Biochemist: The target is a bacterial BMC domain-containing protein: MNEALGMVETYGAVGVVEASDAMVKAADVRLVGKVNVGAGIVTTFVRGDVAAVKAATDAGAAAAQRVGELRSVHVIPRPASEIEKILP

The starting antibody Fv is: VH: QVQLVQSGAEVKKPGSSVKVSCKASGGTLSFYLVHWVRQAPGQGLEWMGGIRPITGTTDYNQRFKGRVTITADESTSTAYMELSSLRSEDTAVYYCARGGEGYELGSVMAYWGQGTLVTVSS VL: DIVMTQTPLSLSVTPGQPASISCRSSQSLLDSDGDTYLHWYLQKPGQSPQLLIYFVSNRESGVPDRFSGSGSGTDFTLKISRVEAEDVGVYYCMQNVQFPPTFGQGTKLEIK

Computed backbone of the complex, before any changes:
Amino acid sequence: MNEALGMVETYGAVGVVEASDAMVKAADVRLVGKVNVGAGIVTTFVRGDVAAVKAATDAGAAAAQRVGELRSVHVIPRPASEIEKILP
Amino acid sequence: QVQLVQSGAEVKKPGSSVKVSCKASGGTLSFYLVHWVRQAPGQGLEWMGGIRPITGTTDYNQRFKGRVTITADESTSTAYMELSSLRSEDTAVYYCARGGEGYELGSVMAYWGQGTLVTVSS
Amino acid sequence: DIVMTQTPLSLSVTPGQPASISCRSSQSLLDSDGDTYLHWYLQKPGQSPQLLIYFVSNRESGVPDRFSGSGSGTDFTLKISRVEAEDVGVYYCMQNVQFPPTFGQGTKLEIK
Repeated sequence: MNEALGMVETYGAVGVVEASDAMVKAADVRLVGKVNVGAGIVTTFVRGDVAAVKAATDAGAAAAQRVGELRSVHVIPRPASEIEKILP
Repeated sequence: QVQLVQSGAEVKKPGSSVKVSCKASGGTLSFYLVHWVRQAPGQGLEWMGGIRPITGTTDYNQRFKGRVTITADESTSTAYMELSSLRSEDTAVYYCARGGEGYELGSVMAYWGQGTLVTVSS
Repeated sequence: DIVMTQTPLSLSVTPGQPASISCRSSQSLLDSDGDTYLHWYLQKPGQSPQLLIYFVSNRESGVPDRFSGSGSGTDFTLKISRVEAEDVGVYYCMQNVQFPPTFGQGTKLEIK
């Protein structure tokens, strides 16, 4: 239940698709949602254990960078339980 | 239920700086885009910049050309906007706003603070 | 920057009558994700702006169904089917398909 949370933020739909695909292929994580931030920026989220989430977000970031659309990467190893209220 | 409460009105001299705070109650700022928008007297709305507090990622309107600094403190659910090198034309009401919950509303200014009047006079 | 142009800039309406506000953008607000990034806000006298309509036609929670939005590409319309006294204020369209988000000049709605 207190799984790590990983995020990759991209500009445009192509970047988010590439990042999401790479993340689930690279490690044992699940896609848990995405958030539209505006101005073409989309954030995609994964959950799993900390090592898996770090590996997934590294792969997702690399995939997004190859198409030139990476905006940010973040990992929260032990998110507070309240964070579930703000996820999509 | 989230409520954004801003710091009080300020009177400033040209050339000084102002820092306006925006505190969330009944919710959080963490994953949401927090915007700063100003409105000069009798004028329309002008977007100044925004921050996503969890990542610290910022975007600024280039019209302010480095005079605006936006920061956030996750531990207090507070965002800040600092405008430097104030001019008389910076006299305005300054609003903070937060994105809504869920995918679609994340990109829009769903919750607004009450506004902070900053008056710049010589 | 995307320029947002509203017409009319001022409207005076008899209660119970319809009102219509036009918003035109200098470039398409349709994104590659298939969504159109056009939103409407109302600023009542002495208040902060409030969200009315998002993505062209979706009403925000608590917004009466007499408000409706339509349009595509660069041309958009906000309609109020029967204007009430509480509808007075300044209406703004806003795009956020790209940074910076930009607002129209506003349309002031008054009751006559």

How does it sit?

Structural biologist: Across the target's strands, with VH Phe31 reaching helix residues Ile83 and Ile86. VH Arg52 and VH Asp59 form salt bridges with target Glu9 and Arg71, while VL Phe99 rests on target Ala39 and Ile41. Numbering is sequential along each chain, and residues without VH or VL are the target's. All structures and binding effects here are computed, with no experimental test.

Biochemist: What does VH p.Leu33Arg/p.Ser107Thr do?

Structural biologist: Predicted binding is weaker, so the start remains the baseline. Both original residues touch Val37, and VH Ser107 shares a backbone hydrogen bond with Asn36. A charge may suit that nonpolar valine poorly, but the variant has no reliable pose to check.

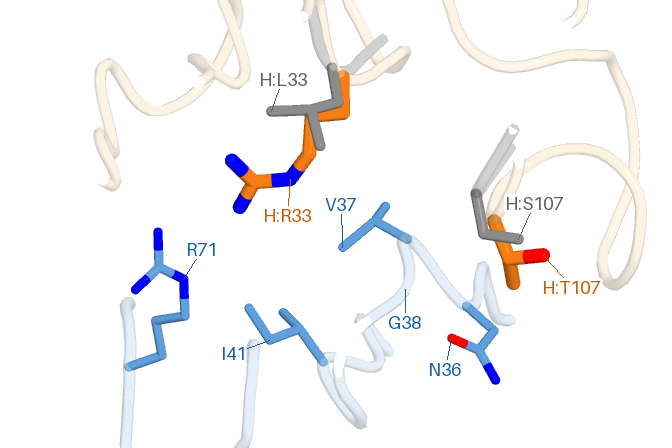
VH p.Leu33Arg/p.Ser107Thr near Asn36 and Val37, with old side chains gray, new ones orange and target residues blue. In every panel, a dashed line is a polar contact in that particular model; the description keeps to bonds found in a majority of the models.

Biochemist: And VH p.Phe31Leu/p.Tyr103Phe?

Structural biologist: Predicted binding is about the same, and neither replacement is kept. The smaller VH Leu31 retains only Ile86 from a broad hydrophobic patch, while VH Phe103 leaves Asn36 and reaches Val32, Phe45 and Pro88. Loss and gain may cancel.

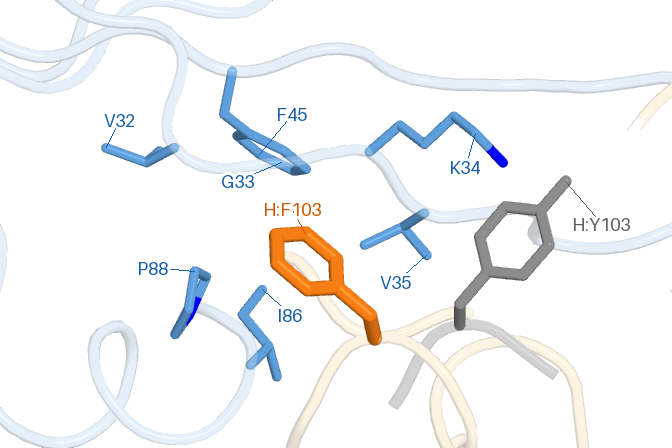
VH p.Tyr103Phe beside target Val32, Phe45 and Pro88.

Biochemist: What about VL p.Pro101Tyr?

Structural biologist: Predicted binding is stronger, making this the baseline. Proline has no steady contact, whereas tyrosine hydrogen-bonds to the Val37 backbone and lies against Ala39. Its longer, hydroxyl-tipped side chain probably bridges a gap.

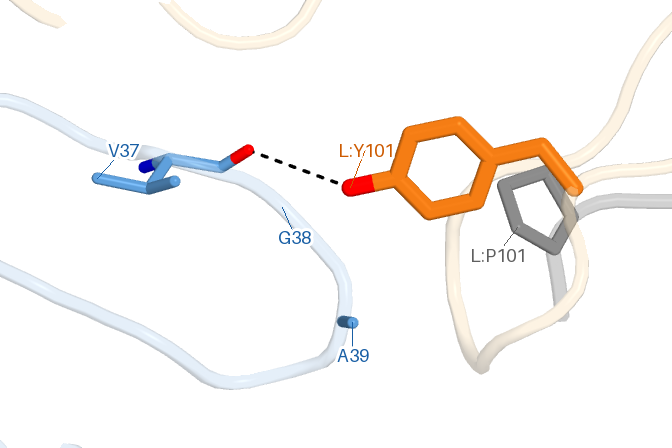
VL p.Pro101Tyr beside target Val37, Gly38 and Ala39.

Biochemist: How does VH p.Arg52Phe/p.Tyr103Val with VL p.Val97Thr fare?

Structural biologist: It is far less likely to bind, by the model. No dependable pose emerges. Phenylalanine cannot reproduce VH Arg52's bonds to Glu9 and Thr43, and valine may cover Lys34 through Asn36 less well than VH Tyr103. VL Val97 only grazes the target beforehand.

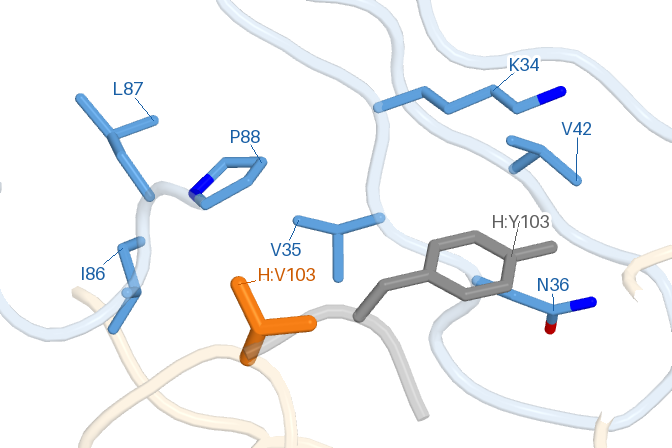
VH p.Tyr103Val near target Lys34, Val35 and Asn36.

Biochemist: And VH p.Phe31Leu/p.Arg52Trp/p.Gly102Phe?

Structural biologist: This gives stronger predicted binding, and all three enter the baseline. VH Trp52 trades the Glu9 salt bridge for packing against Met7, Val37 and Thr43. VH Leu31 sits on Glu82 and Ile83, and VH Phe102 brushes Lys85. The broad indole may repay the lost polar bonds, though its contribution isn't isolated.

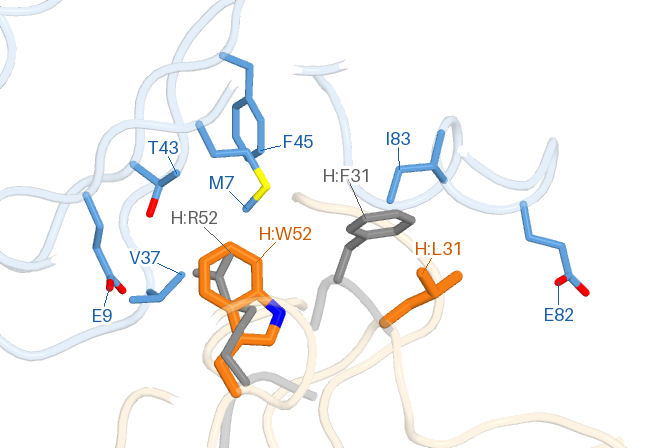
VH p.Phe31Leu/p.Arg52Trp with target Met7, Val37, Thr43 and Ile83.

Biochemist: What happens with VH p.Leu33Phe/p.Thr57Ile/p.Ser107Pro?

Structural biologist: Predicted binding is much weaker. VH Ile57 lacks the hydroxyl that bonds to Arg71, VH Pro107 touches Asn36 instead of Val37, and VH Phe33 stays on Val37. VL Asp33 also loses a hydrogen bond to Asn36, so missing polar contacts may contribute.

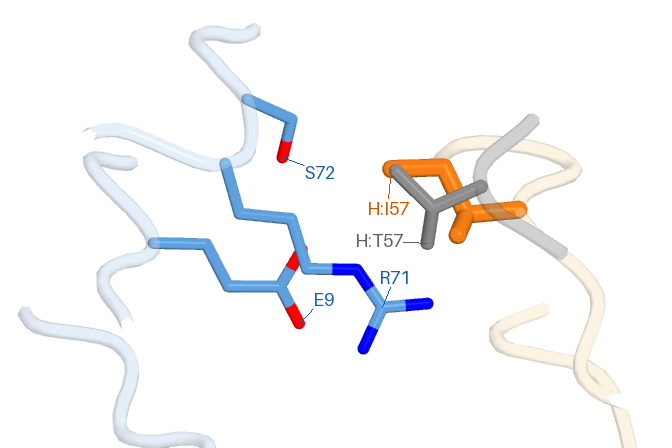
VH p.Thr57Ile near target Glu9, Arg71 and Ser72.

Biochemist: And VH p.Leu33Tyr with VL p.Val97Thr?

Structural biologist: The model makes it less likely to bind. VH Tyr33 meets Val37 as leucine does, and VL Thr97 still skims Ala39 and Gly40. VH Tyr103 loses Val35, but the contacts explain little.

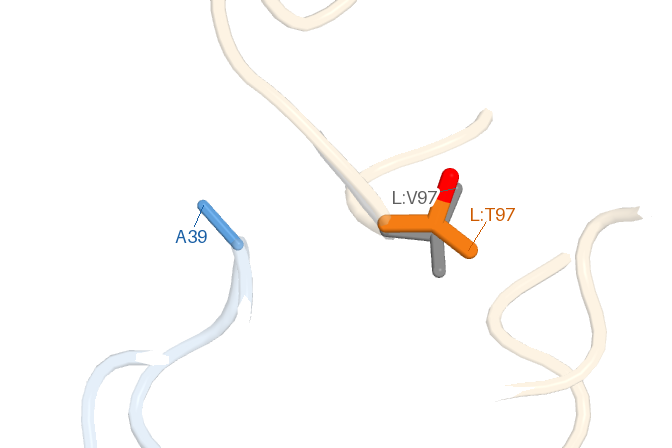
VL p.Val97Thr beside target Ala39.

Biochemist: What about VH p.Leu33Tyr alone?

Structural biologist: Predicted binding is much weaker than the baseline's. The Val37 contact persists, and VL Tyr101 even regains its bond to that backbone, so the contacts don't account for the drop.

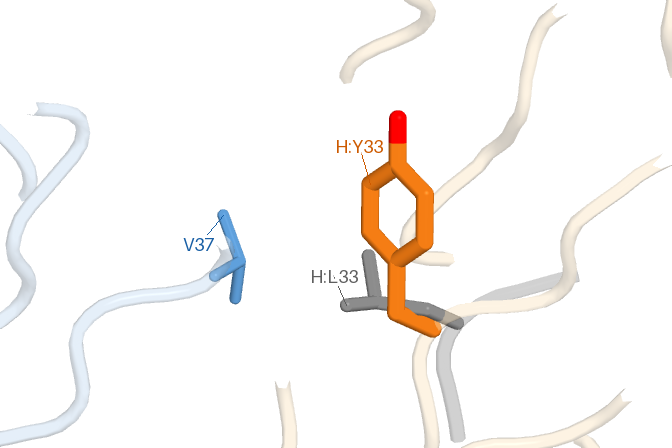
VH p.Leu33Tyr beside target Val37.

Biochemist: And VH p.Gly106Pro/p.Met109Phe?

Structural biologist: That variant is more likely to bind, by the model, and becomes the baseline. VH Pro106 meets Val35 and Val37, where glycine has no steady contact, and VH Phe102 gains both valines. Proline may stiffen the loop while adding nonpolar surface. VH position 109 has no lasting contact either way, though it could act indirectly.

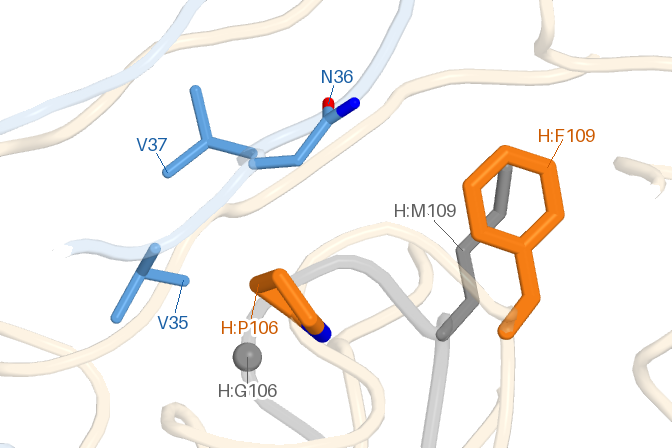
VH p.Gly106Pro/p.Met109Phe with target Val35, Asn36 and Val37.

Biochemist: What does VH p.Leu33Tyr/p.Glu101Phe do?

Structural biologist: Predicted binding is stronger, and both join the baseline. VH Phe101 replaces an unengaged glutamate and settles against Val35, Phe45, Ile86 and Leu87, a hydrophobic patch suited to a ring. VH Tyr33 keeps Val37 and now hydrogen-bonds to Glu9. Since that tyrosine alone fares badly earlier, the phenylalanine or the altered loop probably makes the difference.

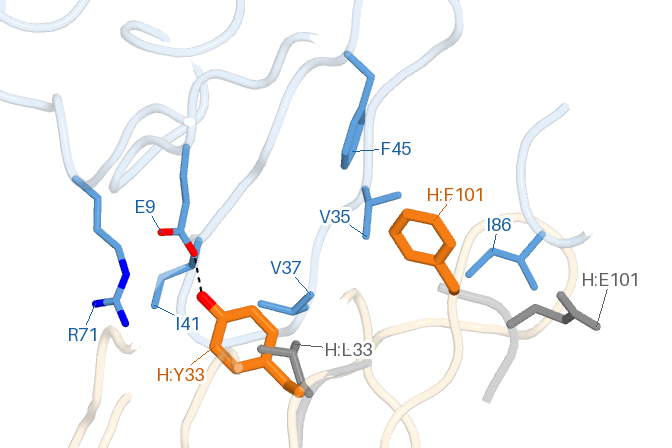
VH p.Leu33Tyr/p.Glu101Phe near target Glu9, Val35 and Phe45, with the old binder laid onto the new pose.

Biochemist: And VH p.Tyr32Leu with VL p.Asp33Leu?

Structural biologist: It is much less likely to bind, by the model. VH Leu32 keeps Ile86, but VL Leu33 exchanges the Asn36 hydrogen bond for contact with Ala13 and Val42, and VH Phe101 loses Val35 and Phe45. The new packing apparently cannot compensate.

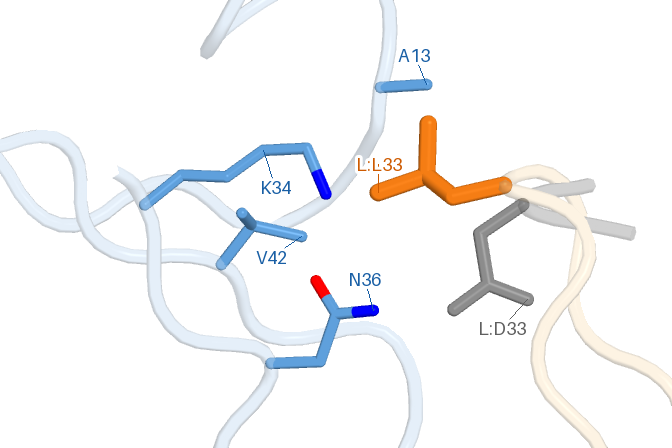
VL p.Asp33Leu among target Ala13, Asn36 and Val42.

Biochemist: How about VH p.Phe102Val/p.Ser107Tyr with VL p.Tyr101Thr?

Structural biologist: Predicted binding is far weaker. All three positions disengage: VH 102 from Gly33 through Val35, Phe45 and Pro88, VH 107 from Val37, and VL 101 from Val37 and Ala39. Valine and threonine are probably too short to stand in for the rings.

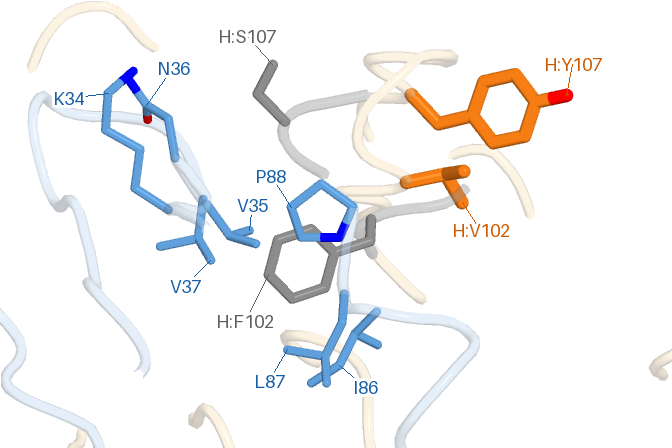
VH p.Phe102Val/p.Ser107Tyr near target Val35, Val37 and Pro88.

Biochemist: And VH p.Thr28Arg/p.Trp52Leu with VL p.Gln98Phe?

Structural biologist: The model predicts much weaker binding. VH Leu52 only grazes Met7 and Glu9, where tryptophan covers both and Thr43. VH Arg28 still meets Glu82 and VL Phe98 stays marginal, so the lost indole is the likeliest cause.

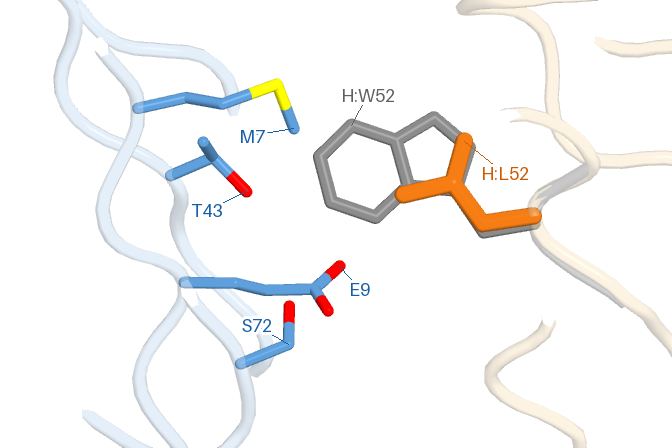
VH p.Trp52Leu beside target Met7, Glu9 and Thr43.

Biochemist: What of VH p.Leu29Phe/p.Glu104Asp with VL p.Val97Thr?

Structural biologist: Predicted binding is essentially unchanged, and the baseline stands. Neither VH position steadily touches the target, before or after, and VL Thr97 skims Ala39 and Gly40 as valine does.

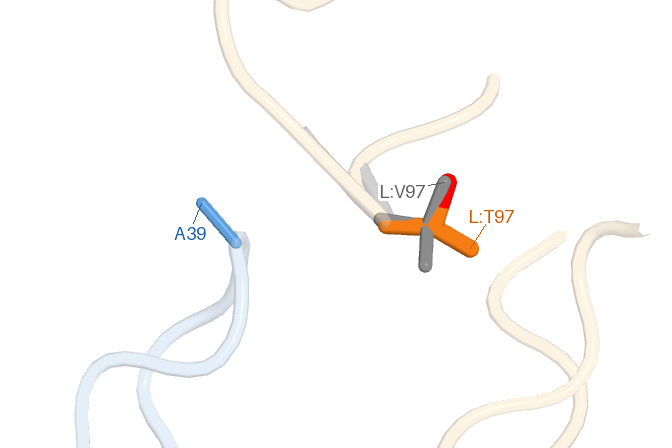
VL p.Val97Thr near target Ala39.

Biochemist: And VH p.Tyr33Ala/p.Phe102Gly/p.Tyr103Phe?

Structural biologist: Binding is far less likely, by the model. The pose is uncertain, but the replacements remove VH Tyr33's means of bonding to Glu9 and the whole VH Phe102 ring. VH Tyr103's hydrogen bond to the Leu87 backbone may go too.

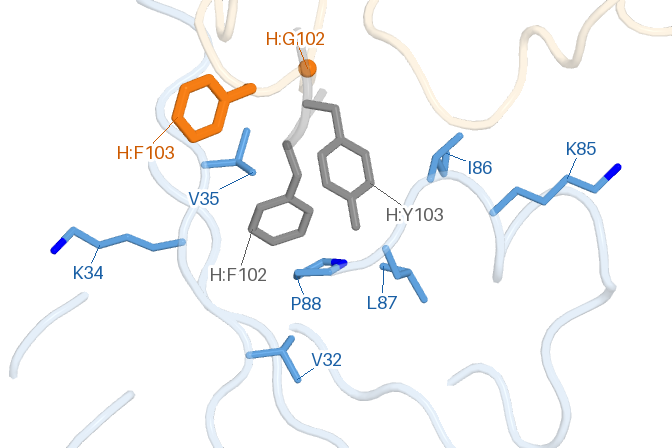
VH p.Phe102Gly/p.Tyr103Phe near target Val35, Leu87 and Pro88, with the variant laid onto the earlier design's pose.

Biochemist: What about VH p.Trp52Phe/p.Phe101Tyr with VL p.Val97Thr?

Structural biologist: Predicted binding is much weaker. VH Phe52 keeps only Glu9, VH Tyr101 keeps only Ile86, and VL Thr97 remains peripheral. The smaller ring may fall short of Met7 and Thr43, while tyrosine's hydroxyl may fit the hydrophobic patch poorly.

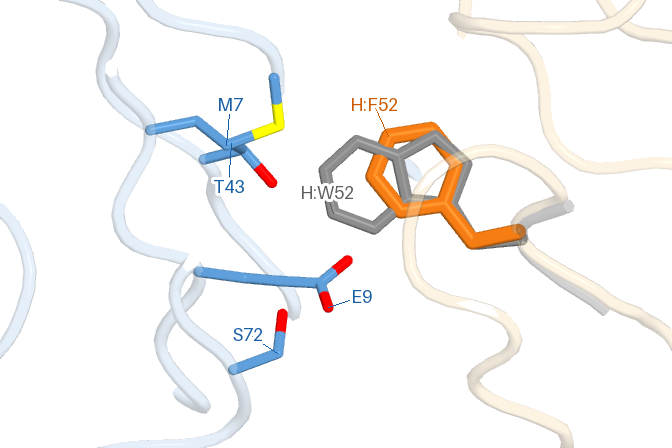
VH p.Trp52Phe beside target Met7, Glu9 and Thr43.

Biochemist: And VH p.Tyr103Leu/p.Pro106Ile with VL p.Asp33Tyr?

Structural biologist: By the model, it is far less likely to bind. VH Leu103 loses the Leu87 hydrogen bond and takes up Val35 and Phe45, perhaps displacing VH Phe101, which loses both. VH Ile106 shifts from Val35 to Val37, and VL Tyr33 touches Asn36 without aspartate's hydrogen bond.

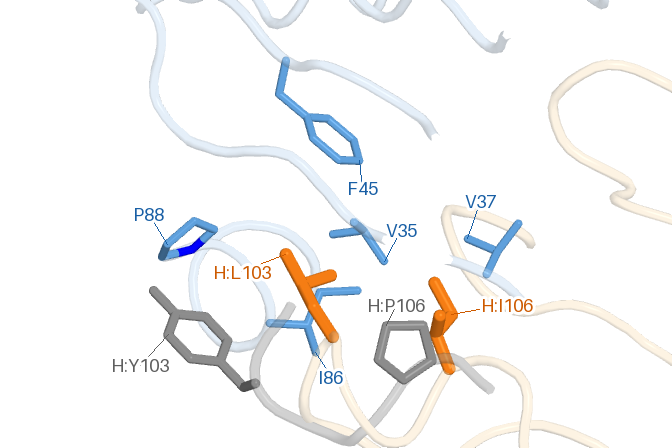
VH p.Tyr103Leu/p.Pro106Ile near target Val35, Val37 and Phe45, with the old binder laid onto the new pose.

Biochemist: Which design comes out best?

Structural biologist: The one carrying VH p.Phe31Leu/p.Leu33Tyr/p.Arg52Trp/p.Glu101Phe/p.Gly102Phe/p.Gly106Pro/p.Met109Phe and VL p.Pro101Tyr. Its predicted binding is far stronger than the start's, with a confidently modeled interface.

Its sequence is: VH: QVQLVQSGAEVKKPGSSVKVSCKASGGTLSLYYVHWVRQAPGQGLEWMGGIWPITGTTDYNQRFKGRVTITADESTSTAYMELSSLRSEDTAVYYCARGGFFYELPSVFAYWGQGTLVTVSS VL: DIVMTQTPLSLSVTPGQPASISCRSSQSLLDSDGDTYLHWYLQKPGQSPQLLIYFVSNRESGVPDRFSGSGSGTDFTLKISRVEAEDVGVYYCMQNVQFPYTFGQGTKLEIK

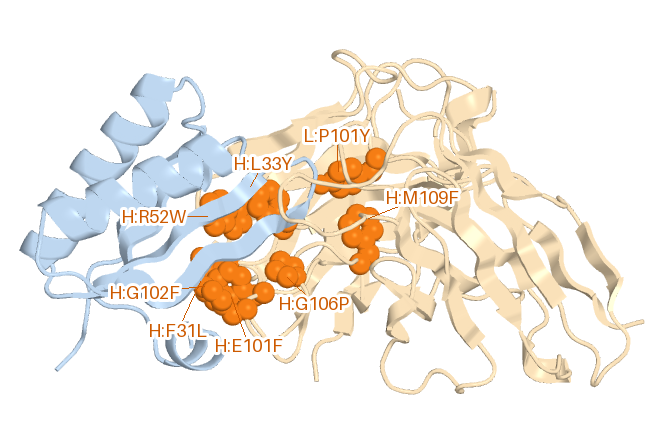
The final complex, with the target pale blue, the binder pale orange and side chains that differ from the start as orange spheres.

Biochemist: So what does this target want from a binder?

Structural biologist: The predictions favor rings over its hydrophobic surface: phenylalanines at VH 101 and 102 around Val35 and Phase45's neighbors, proline at VH 106, and tryptophan at VH 52 over Met7 and Thr43. Around these they favor polar partners: VH Tyr33 for Glu9, VL Asp33 for Asn36, and VL Tyr101 and VH Tyr103 for the Val37 and Leu87 backbones. Most of this is inferred from combined replacements, and VH Tyr33 is favored only alongside the remodeled loop. The predictions argue against shrinking those rings, adding a hydroxyl at VH 101, or trading the surrounding hydrogen bonds for nonpolar bulk.